How does a binder grip a surface where greasy side chains lie beside acidic ones? Covering the first sheds ordered water, but covering the second can strand a charge. That is the problem posed by this site on a streptococcal DUF1934 domain-containing protein, and our binder is a nanobody. Every structure and outcome here is a computed prediction, with nothing measured at the bench.

The target: MKLQLTNHIRFGDETEIIQEIHDCEWREKGGYQYLIYQNTDKEKVVIKYNETELTMSRFSNPQSIMKFFAGKKVLIALPTPMGVQQFLTDTSHYHLDCSCQKLDLHYHLLQAQTEMLFASYHLELSWD

The starting nanobody: QVQLQESGGGLVQAGGSLRVSCAASGRTSSIKFMAWFRQAPGKEREFLAAMTKYGAALYGDSVRGRFTISRDYAKNSVDLQLDGLRPEDTAVYYCAALTSFFDYDGYTDFDYWGQGTQVTVSS

Co-folded model of the target and the binder:
Amino acid sequence: MKLQLTNHIRFGDETEIIQEIHDCEWREKGGYQYLIYQNTDKEKVVIKYNETELTMSRFSNPQSIMKFFAGKKVLIALPTPMGVQQFLTDTSHYHLDCSCQKLDLHYHLLQAQTEMLFASYHLELSWD
Amino acid sequence: QVQLQESGGGLVQAGGSLRVSCAASGRTSSIKFMAWFRQAPGKEREFLAAMTKYGAALYGDSVRGRFTISRDYAKNSVDLQLDGLRPEDTAVYYCAALTSFFDYDGYTDFDYWGQGTQVTVSS
């Protein structure tokens, strides 16, 4: 099974597109679906999702966890080269198409204390 | 390639102020973030502040409210104003530049580093 991840990143007037393709496993447990793959650094990545939320866990040292909830702001603690930083994910669009095996989400990354916009993202997942 | 040059370090009395400056040269249009770090002898490198090319600033917890990061557009440089200095602020202060954005899949280390500028705070 192949997983394709495409992220359109908007930062001010600048746009960057990052695309990845990985061999993945699909699982279902407890009302959630899972996409499991290894990244290019041989780290395990687990994407846990349903109709309203998605959690992406990268098993690095330290572990990186991104959480998204449709229509809501979610506090995250993200390891960065500047240390662990607190952000909010503000998810404005979340669409799971089970028949096409696609998931699209649009989110802002906001600085946690001020809610100042850091960047905007359109993340697209597809697997087959 | 990007080259970074720090300046403005020196000796200052406790409670005093200094301004350190980081001038960037080379392919500076590729820079997304410029940041200041410091390292005291026997300690790990510590993040102080960062500024995006569009003016958003991030601060480390230990220096919030005392240090201010700012940008000099004419010199394509990023400055760190060090106020309320204490002897424990004594360190080599390093400038760094990052040419990529954060993504869902994690982070990278800064791509370019300056040689550092010494700040010494006497009691």
């Amino acid at each position: 099974m192949k997983l394709q991840l495409t992220n359109h990143i908007r930062f001010g007037d600048e746009t960057e597109i990052i695309q990845e393709i990985h061999d993945c496993e699909w699982r279902e447990k407890g009302g959630y679906q899972y996409l499991i793959y290894q990244n290019t650094d041989k780290e395990k990545v687990v994407i846990k999702y349903n109709e309203t939320e998605l959690t992406m866990s990268r098993f690095s040292n330290p572990q990186s966890i991104m959480k998204f909830f449709a229509g809501k702001k979610v506090l995250i603690a993200l390891p960065t080269p500047m240390g662990v930083q607190q952000f909010l994910t503000d998810t404005s669009h979340y669409h799971l198409d089970c028949s096409c095996q696609k998931l699209d989400l649009h989110y802002h990354l906001l600085q946690a204390q001020t809610e100042m916009l850091f960047a905007s993202y359109h993340l697209e997942l597809s697997w087959d | 390639q990007v080259q970074l040059q720090e300046s403005g370090g020196g000796l200052v009395q406790a409670g005093g102020s200094l301004r350190v400056s980081c001038a960037a040269s080379g392919r500076t249009s590729s820079i997304k973030f410029m940041a200041w770090f410091r390292q005291a002898p026997g300690k790990e490198r510590e993040f102080l502040a960062a500024m995006t090319k569009y003016g958003a600033a991030l601060y480390g917890d230990s220096v919030r409210g005392r240090f201010t990061i700012s940008r000099d557009y004419a010199k394509n440089s990023v400055d760190l104003q060090l106020d309320g200095l204490r002897p424990e602020d004594t360190a080599v202060y390093y400038c760094a530049a990052l040419t990529s954005f954060f993504d869902y899949d994690g982070y990278t280390d800064f791509d370019y580093w300056g040689q550092g500028t010494q700040v010494t705070v006497s009691s």

Numbering runs sequentially along each chain, without an antibody scheme. Each step changes the nanobody and is compared with the incumbent, the best design so far.

## Step 1: Positions 101 and 104

With serine in place of Phe101 and glutamate in place of Tyr104, is the nanobody a weaker or stronger partner?

Result: Weaker, the prediction says. In CDR3, Phe101 covers the target's Ile9 and Phe11, while Tyr104 lies against Met56 and Leu123 and hydrogen-bonds to Glu20. The variant cannot be placed reliably. Lost packing or an acid facing Glu20 could be responsible.

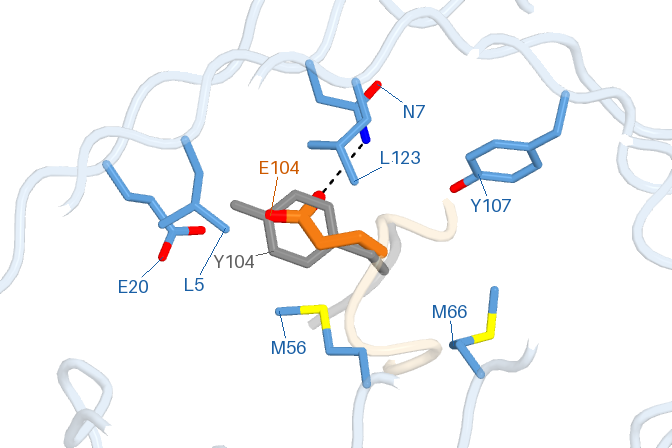
Glutamate in place of Tyr104 near target Glu20, Met56 and Leu123, with the old side chain gray, the new orange and the target blue. The close-ups each come from a single predicted structure, whose polar contacts are dashed; the discussion ignores those that don't recur across predictions.

## Step 2: Position 54

Can phenylalanine in place of Tyr54 be regarded as beneficial?

Result: No, it is predicted to be inconsequential. Either ring rests on the target's Phe11 and Gly12, so this CDR2 hydroxyl seems dispensable here.

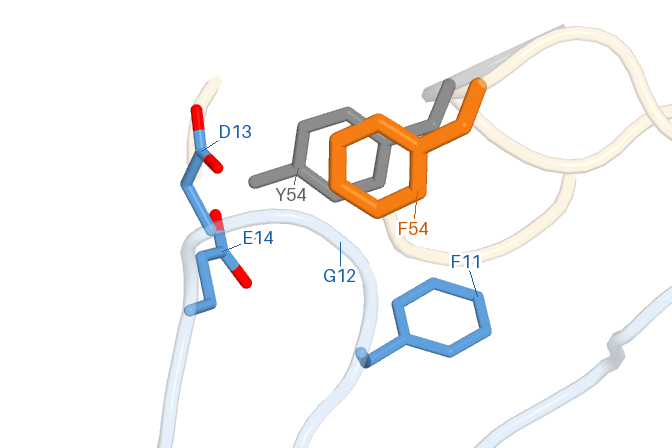
Phenylalanine in place of Tyr54, beside target Phe11 and Gly12.

## Step 3: Position 105

Is glutamate in place of Asp105 likely to harm binding?

Result: No, it is predicted to be neutral. The longer acid keeps the backbone hydrogen bond to target Arg58 and adds bonds to Tyr37 and Asn39. Yet it still faces Glu20, and that repulsion may limit any gain.

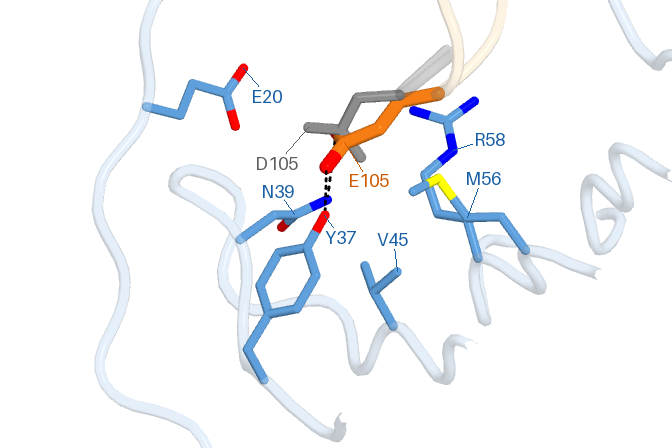
Glutamate in place of Asp105, among target Glu20, Tyr37, Asn39 and Arg58.

## Step 4: Positions 32 and 56

Do asparagine in place of Lys32 and valine in place of Ala56 make a weaker binder?

Result: No, predicted binding is about unchanged. Position 32, in CDR1, trades a salt bridge with target Glu14 for contact with Phe11. Val56, in CDR2, only grazes Met116 and its neighbours, much as alanine does. The incumbent stays.

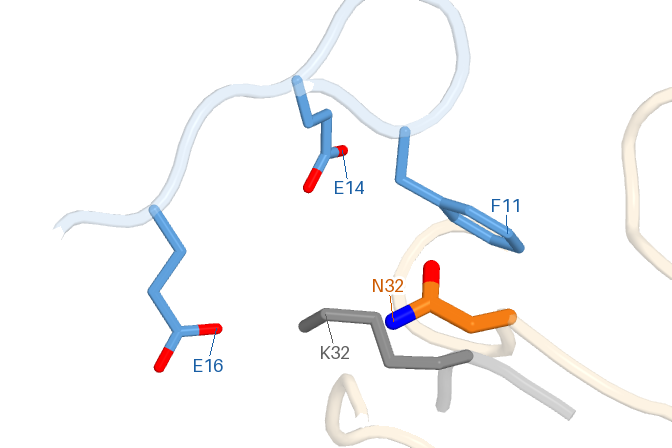
Asparagine in place of Lys32, near target Phe11, Glu14 and Glu16.

## Step 5: Positions 52 and 58

How do lysine in place of Thr52 and phenylalanine in place of Leu58 change binding?

Result: They erode it in the model. In CDR2, Thr52 nestles against the target's Phe11 and Phe118, and Leu58 against Met82 and Gln111. No trustworthy arrangement emerges for the variant, and this step alone cannot separate the changes.

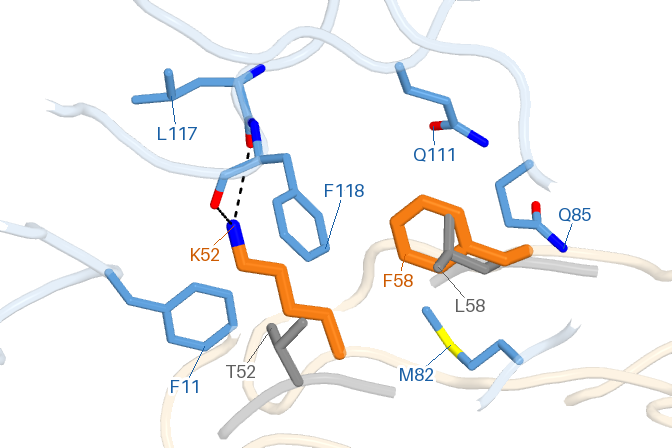
Lysine in place of Thr52 and phenylalanine in place of Leu58, near target Phe11, Met82, Gln111 and Phe118.

## Step 6: Position 103

Frankly, is valine in place of Asp103 bad news?

Result: No, the forecast is neutral. Aspartate hydrogen-bonds to target Asn7 and touches Ile9, but sits near Glu20. Valine sheds the charge and the bond, and merely brushes Ile9 and Ile18. Perhaps relief and loss cancel.

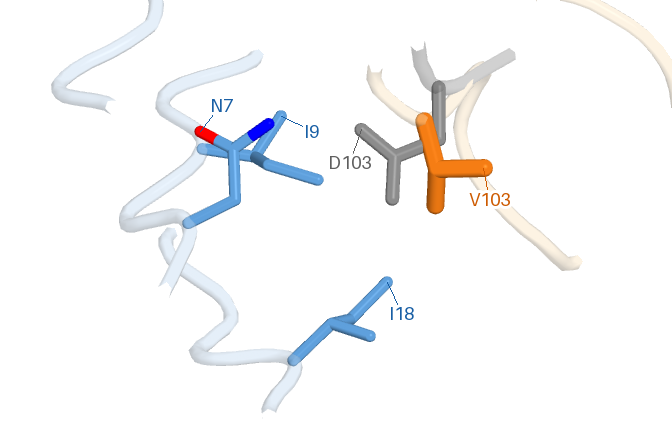
Valine in place of Asp103, near target Asn7, Ile9 and Ile18.

## Step 7: Position 58

Does phenylalanine in place of Leu58, by itself, give a weaker or stronger partner?

Result: Stronger, by prediction, and it becomes the incumbent. The ring keeps leucine's contacts with target Met82 and Gln111 and also reaches Gln85, Phe87 and Phe118. A broad aromatic face seems to suit this largely greasy patch. By inference, the trouble in step 5 lies with Lys52, a charge set against aromatic rings.

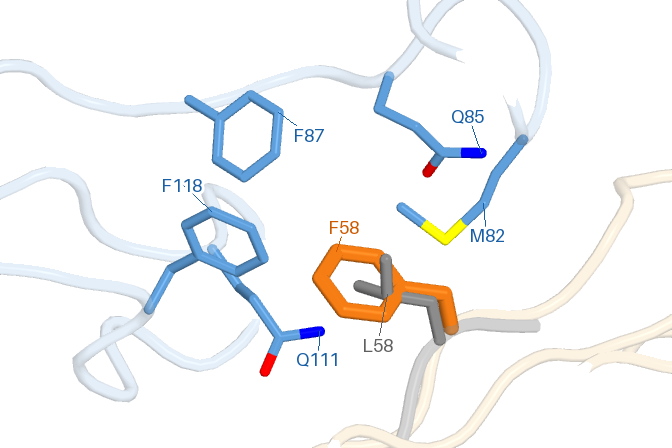
Phenylalanine in place of Leu58, among target Met82, Gln85, Phe87, Gln111 and Phe118.

## Step 8: Position 105

Can asparagine in place of Asp105 be counted as beneficial?

Result: Yes, a benefit is predicted, and we keep it. The amide has nearly the acid's shape, but hydrogen-bonds to target Glu20 where aspartate would repel it. That apparently outweighs the bond the nanobody's Asp103 loses to target Asn7.

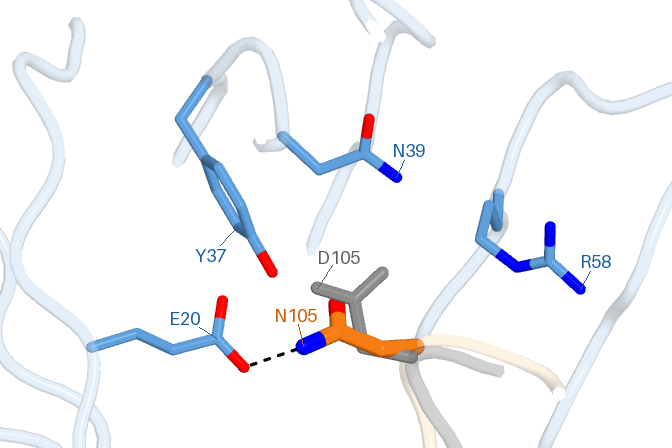
Asparagine in place of Asp105, near target Glu20 and Arg58.

## Step 9: Position 107

Is histidine in place of the nanobody's Tyr107 likely to be harmful?

Result: No, it is computed to be neutral. This CDR3 tyrosine spans target Pro79, Thr80 and Pro81, whereas histidine touches only Pro81. The extra coverage seems worth little, and the incumbent stands.

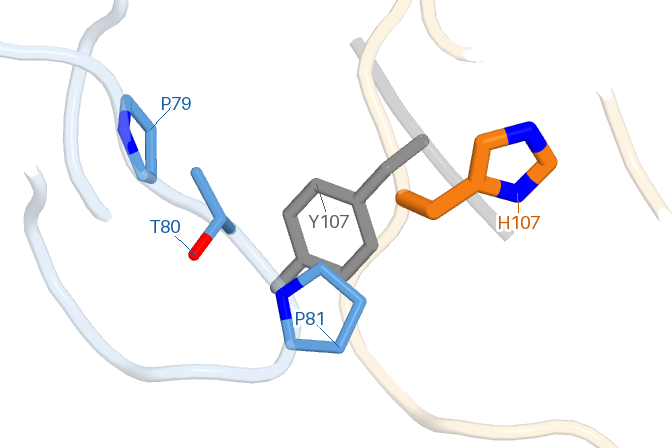
Histidine in place of Tyr107, beside target Pro79, Thr80 and Pro81.

## Step 10: Positions 56 and 102

Do isoleucine in place of Ala56 and leucine in place of Phe102 weaken the binder?

Result: No, it is predicted to be far stronger, and both changes carry forward. Ile56 settles onto target Gln111, Met116 and Phe118, a patch that alanine only skims. Leu102 gives up Thr80, Pro81 and Met82 but keeps Phe118 and the backbone hydrogen bond to Tyr121. Better hydrophobic fit is plausible, though neither change can claim the credit alone.

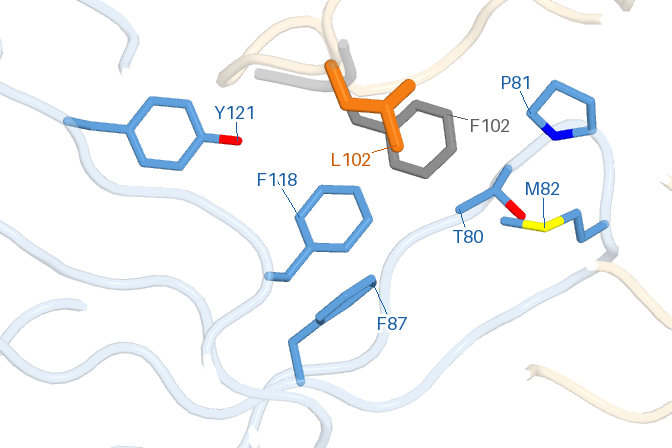
Leucine in place of Phe102, near target Met82, Phe118 and Tyr121.

## Step 11: Position 50

How does valine in place of Ala50 change binding?

Result: It sharply erodes predicted binding. Both side chains touch target Met82 from CDR2, but with valine the nanobody's Phe33 loses Met82 and its Ile56 loses Phe118. Other contacts form, so the size of the drop is not fully explained. Crowding is a reasonable guess.

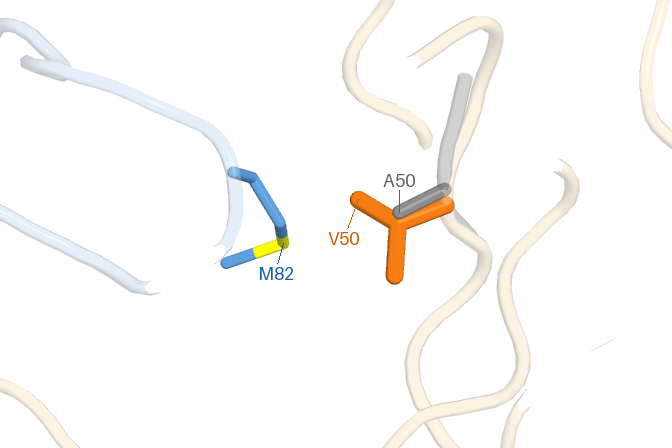
Valine in place of Ala50, against target Met82.

## Step 12: Positions 33, 101 and 104

Are isoleucine in place of Phe33 and prolines in place of Phe101 and Tyr104 bad news?

Result: No, good news: predicted binding rises, and all three stay. Ile33, in CDR1, retains target Met82 and Phe118. Pro101 leaves Ile9 and Phe11 to lie on Glu16 and Ile18, while Pro104 exchanges tyrosine's contacts, including the Glu20 bond, for Met66 and Tyr121. The contacts offer no clear explanation. Prolines might stiffen CDR3 in a useful shape, but no change is isolated.

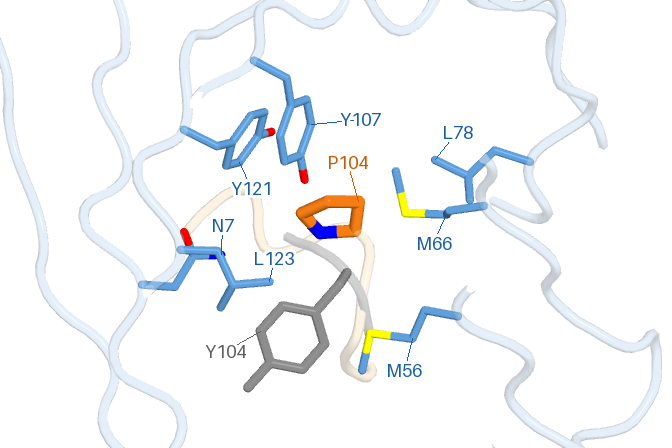
Proline in place of Tyr104, near target Met56, Met66 and Tyr121.

## Step 13: Position 58

With asparagine in place of Phe58, is the partner weaker or stronger?

Result: Much weaker, the model indicates. A hydrogen bond to target Gln85 replaces the ring's packing across Met82, Phe87 and Phe118, and the nanobody's Ile33 and Ala50 lose Met82 too. The ring appears to hold a hydrophobic cluster together.

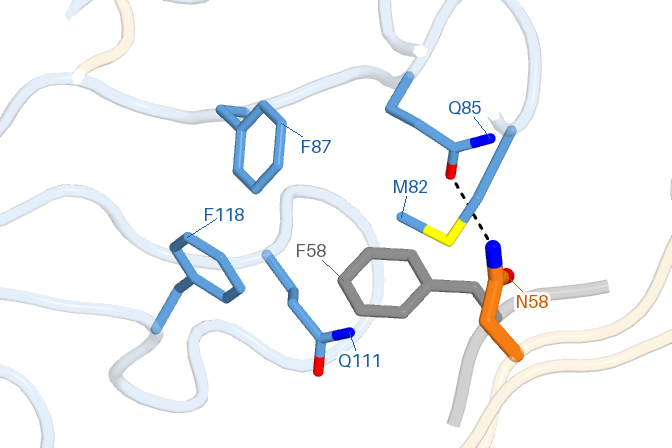
Asparagine in place of Phe58, near target Met82, Gln85, Phe87 and Phe118.

## Step 14: Positions 52, 101 and 110

Can isoleucine in place of Thr52, tyrosine in place of Pro101 and tryptophan in place of Phe110 be considered beneficial?

Result: No, together they are predicted to be detrimental. Ile52 keeps target Phe11 and Phe118. Tyr101 spreads over Ile9 and Phe11 and hydrogen-bonds to Glu14, while Trp110, in CDR3, adds a bond to the backbone of Pro81. These richer contacts do not explain the decline.

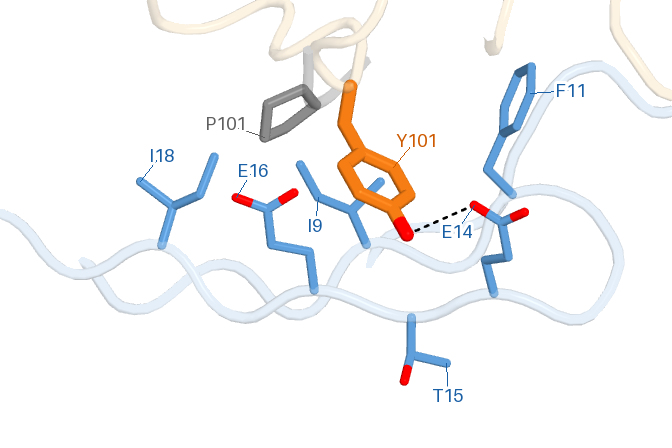
Tyrosine in place of Pro101, along target Ile9, Phe11, Glu14 and Glu16.

## Step 15: Positions 57, 105 and 108

Are threonine in place of Ala57, serine in place of Asn105 and glycine in place of Thr108 likely to do harm?

Result: No, they look neutral in the model, and the incumbent remains. Position 57 bonds to target Gln111 through its backbone either way, and position 108 hardly reaches Pro81. Ser105, still uncharged, swaps asparagine's present contact with Met56 for a backbone bond to Arg58.

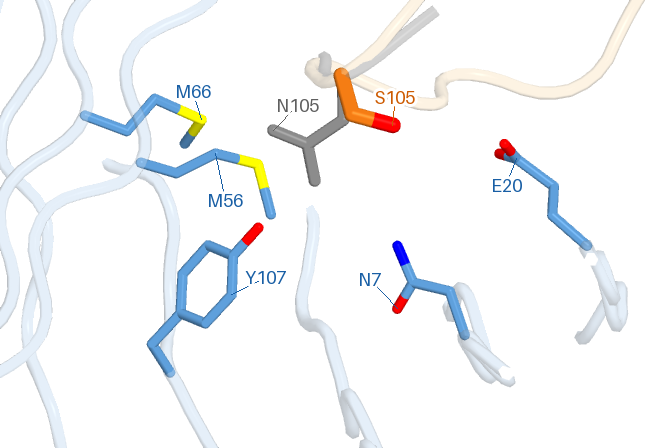
Serine in place of Asn105, near target Glu20 and Met56.

## Step 16: Positions 56 and 103

Do tyrosine in place of Ile56 and histidine in place of Asp103 make a weaker binder?

Result: Yes, far weaker by prediction. Tyr56 keeps target Met116 but loses Gln111, and the nanobody's Ala57 loses its backbone bond there. His103 keeps Ile18 but loses Ile9. An oversized ring may displace CDR2, though histidine could share the blame.

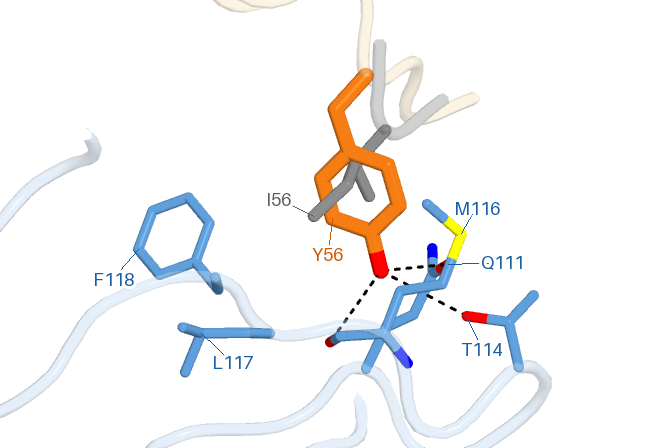
Tyrosine in place of Ile56, near target Gln111, Met116 and Phe118.

## Step 17: Positions 32, 54 and 105

How do serine in place of Lys32, glycine in place of Tyr54 and lysine in place of Asn105 change binding?

Result: They lower it in the prediction. Lys105 gains a salt bridge to target Glu20, but Ser32 forfeits one to Glu16, and Gly54 abandons the ring's contacts with Phe11 and Gly12. The losses may outweigh the gain, so lysine itself remains unjudged.

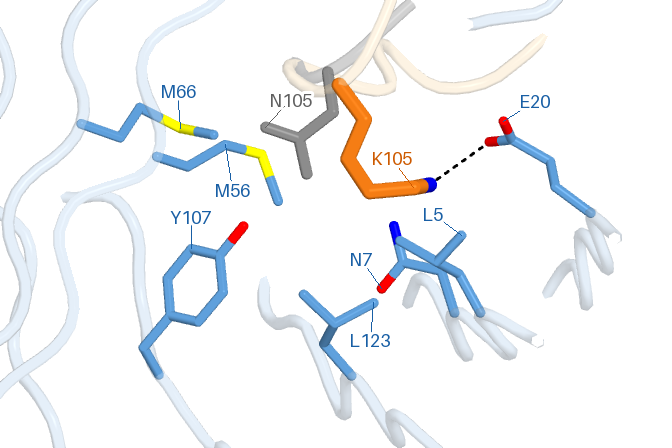
Lysine in place of Asn105, near target Leu5, Glu20, Met56 and Leu123.

## What the target wants

The best design is the incumbent from step 12, with a confidently modelled interface and far better predicted binding than the start.

Its sequence: QVQLQESGGGLVQAGGSLRVSCAASGRTSSIKIMAWFRQAPGKEREFLAAMTKYGIAFYGDSVRGRFTISRDYAKNSVDLQLDGLRPEDTAVYYCAALTSPLDPNGYTDFDYWGQGTQVTVSS

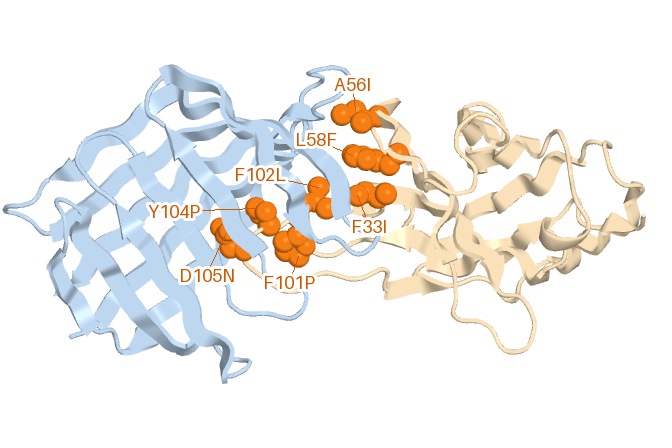
The final complex, with the target pale blue, the nanobody pale orange and side chains that differ from the start as orange spheres.

The predictions favor a well-fitted hydrophobic cluster around the target's Met82, Phe87, Met116 and Phe118. On the nanobody, the clearest preferences are an aromatic ring at 58 and a small side chain at 50. Ile56 with Leu102, and Ile33 with prolines at 101 and 104, are supported as groups. Thr52 and a ring at 54 cover target Phe11, while backbone bonds from 57 and 102 reach target Gln111 and Tyr121.

Near target Glu20, the predictions favor an uncharged polar residue over an acid at 105. They argue against a small polar side chain at 58, extra bulk at 50, probably lysine at 52 and possibly a large ring at 56. Additional hydrogen bonds alone do not reliably improve predicted binding here.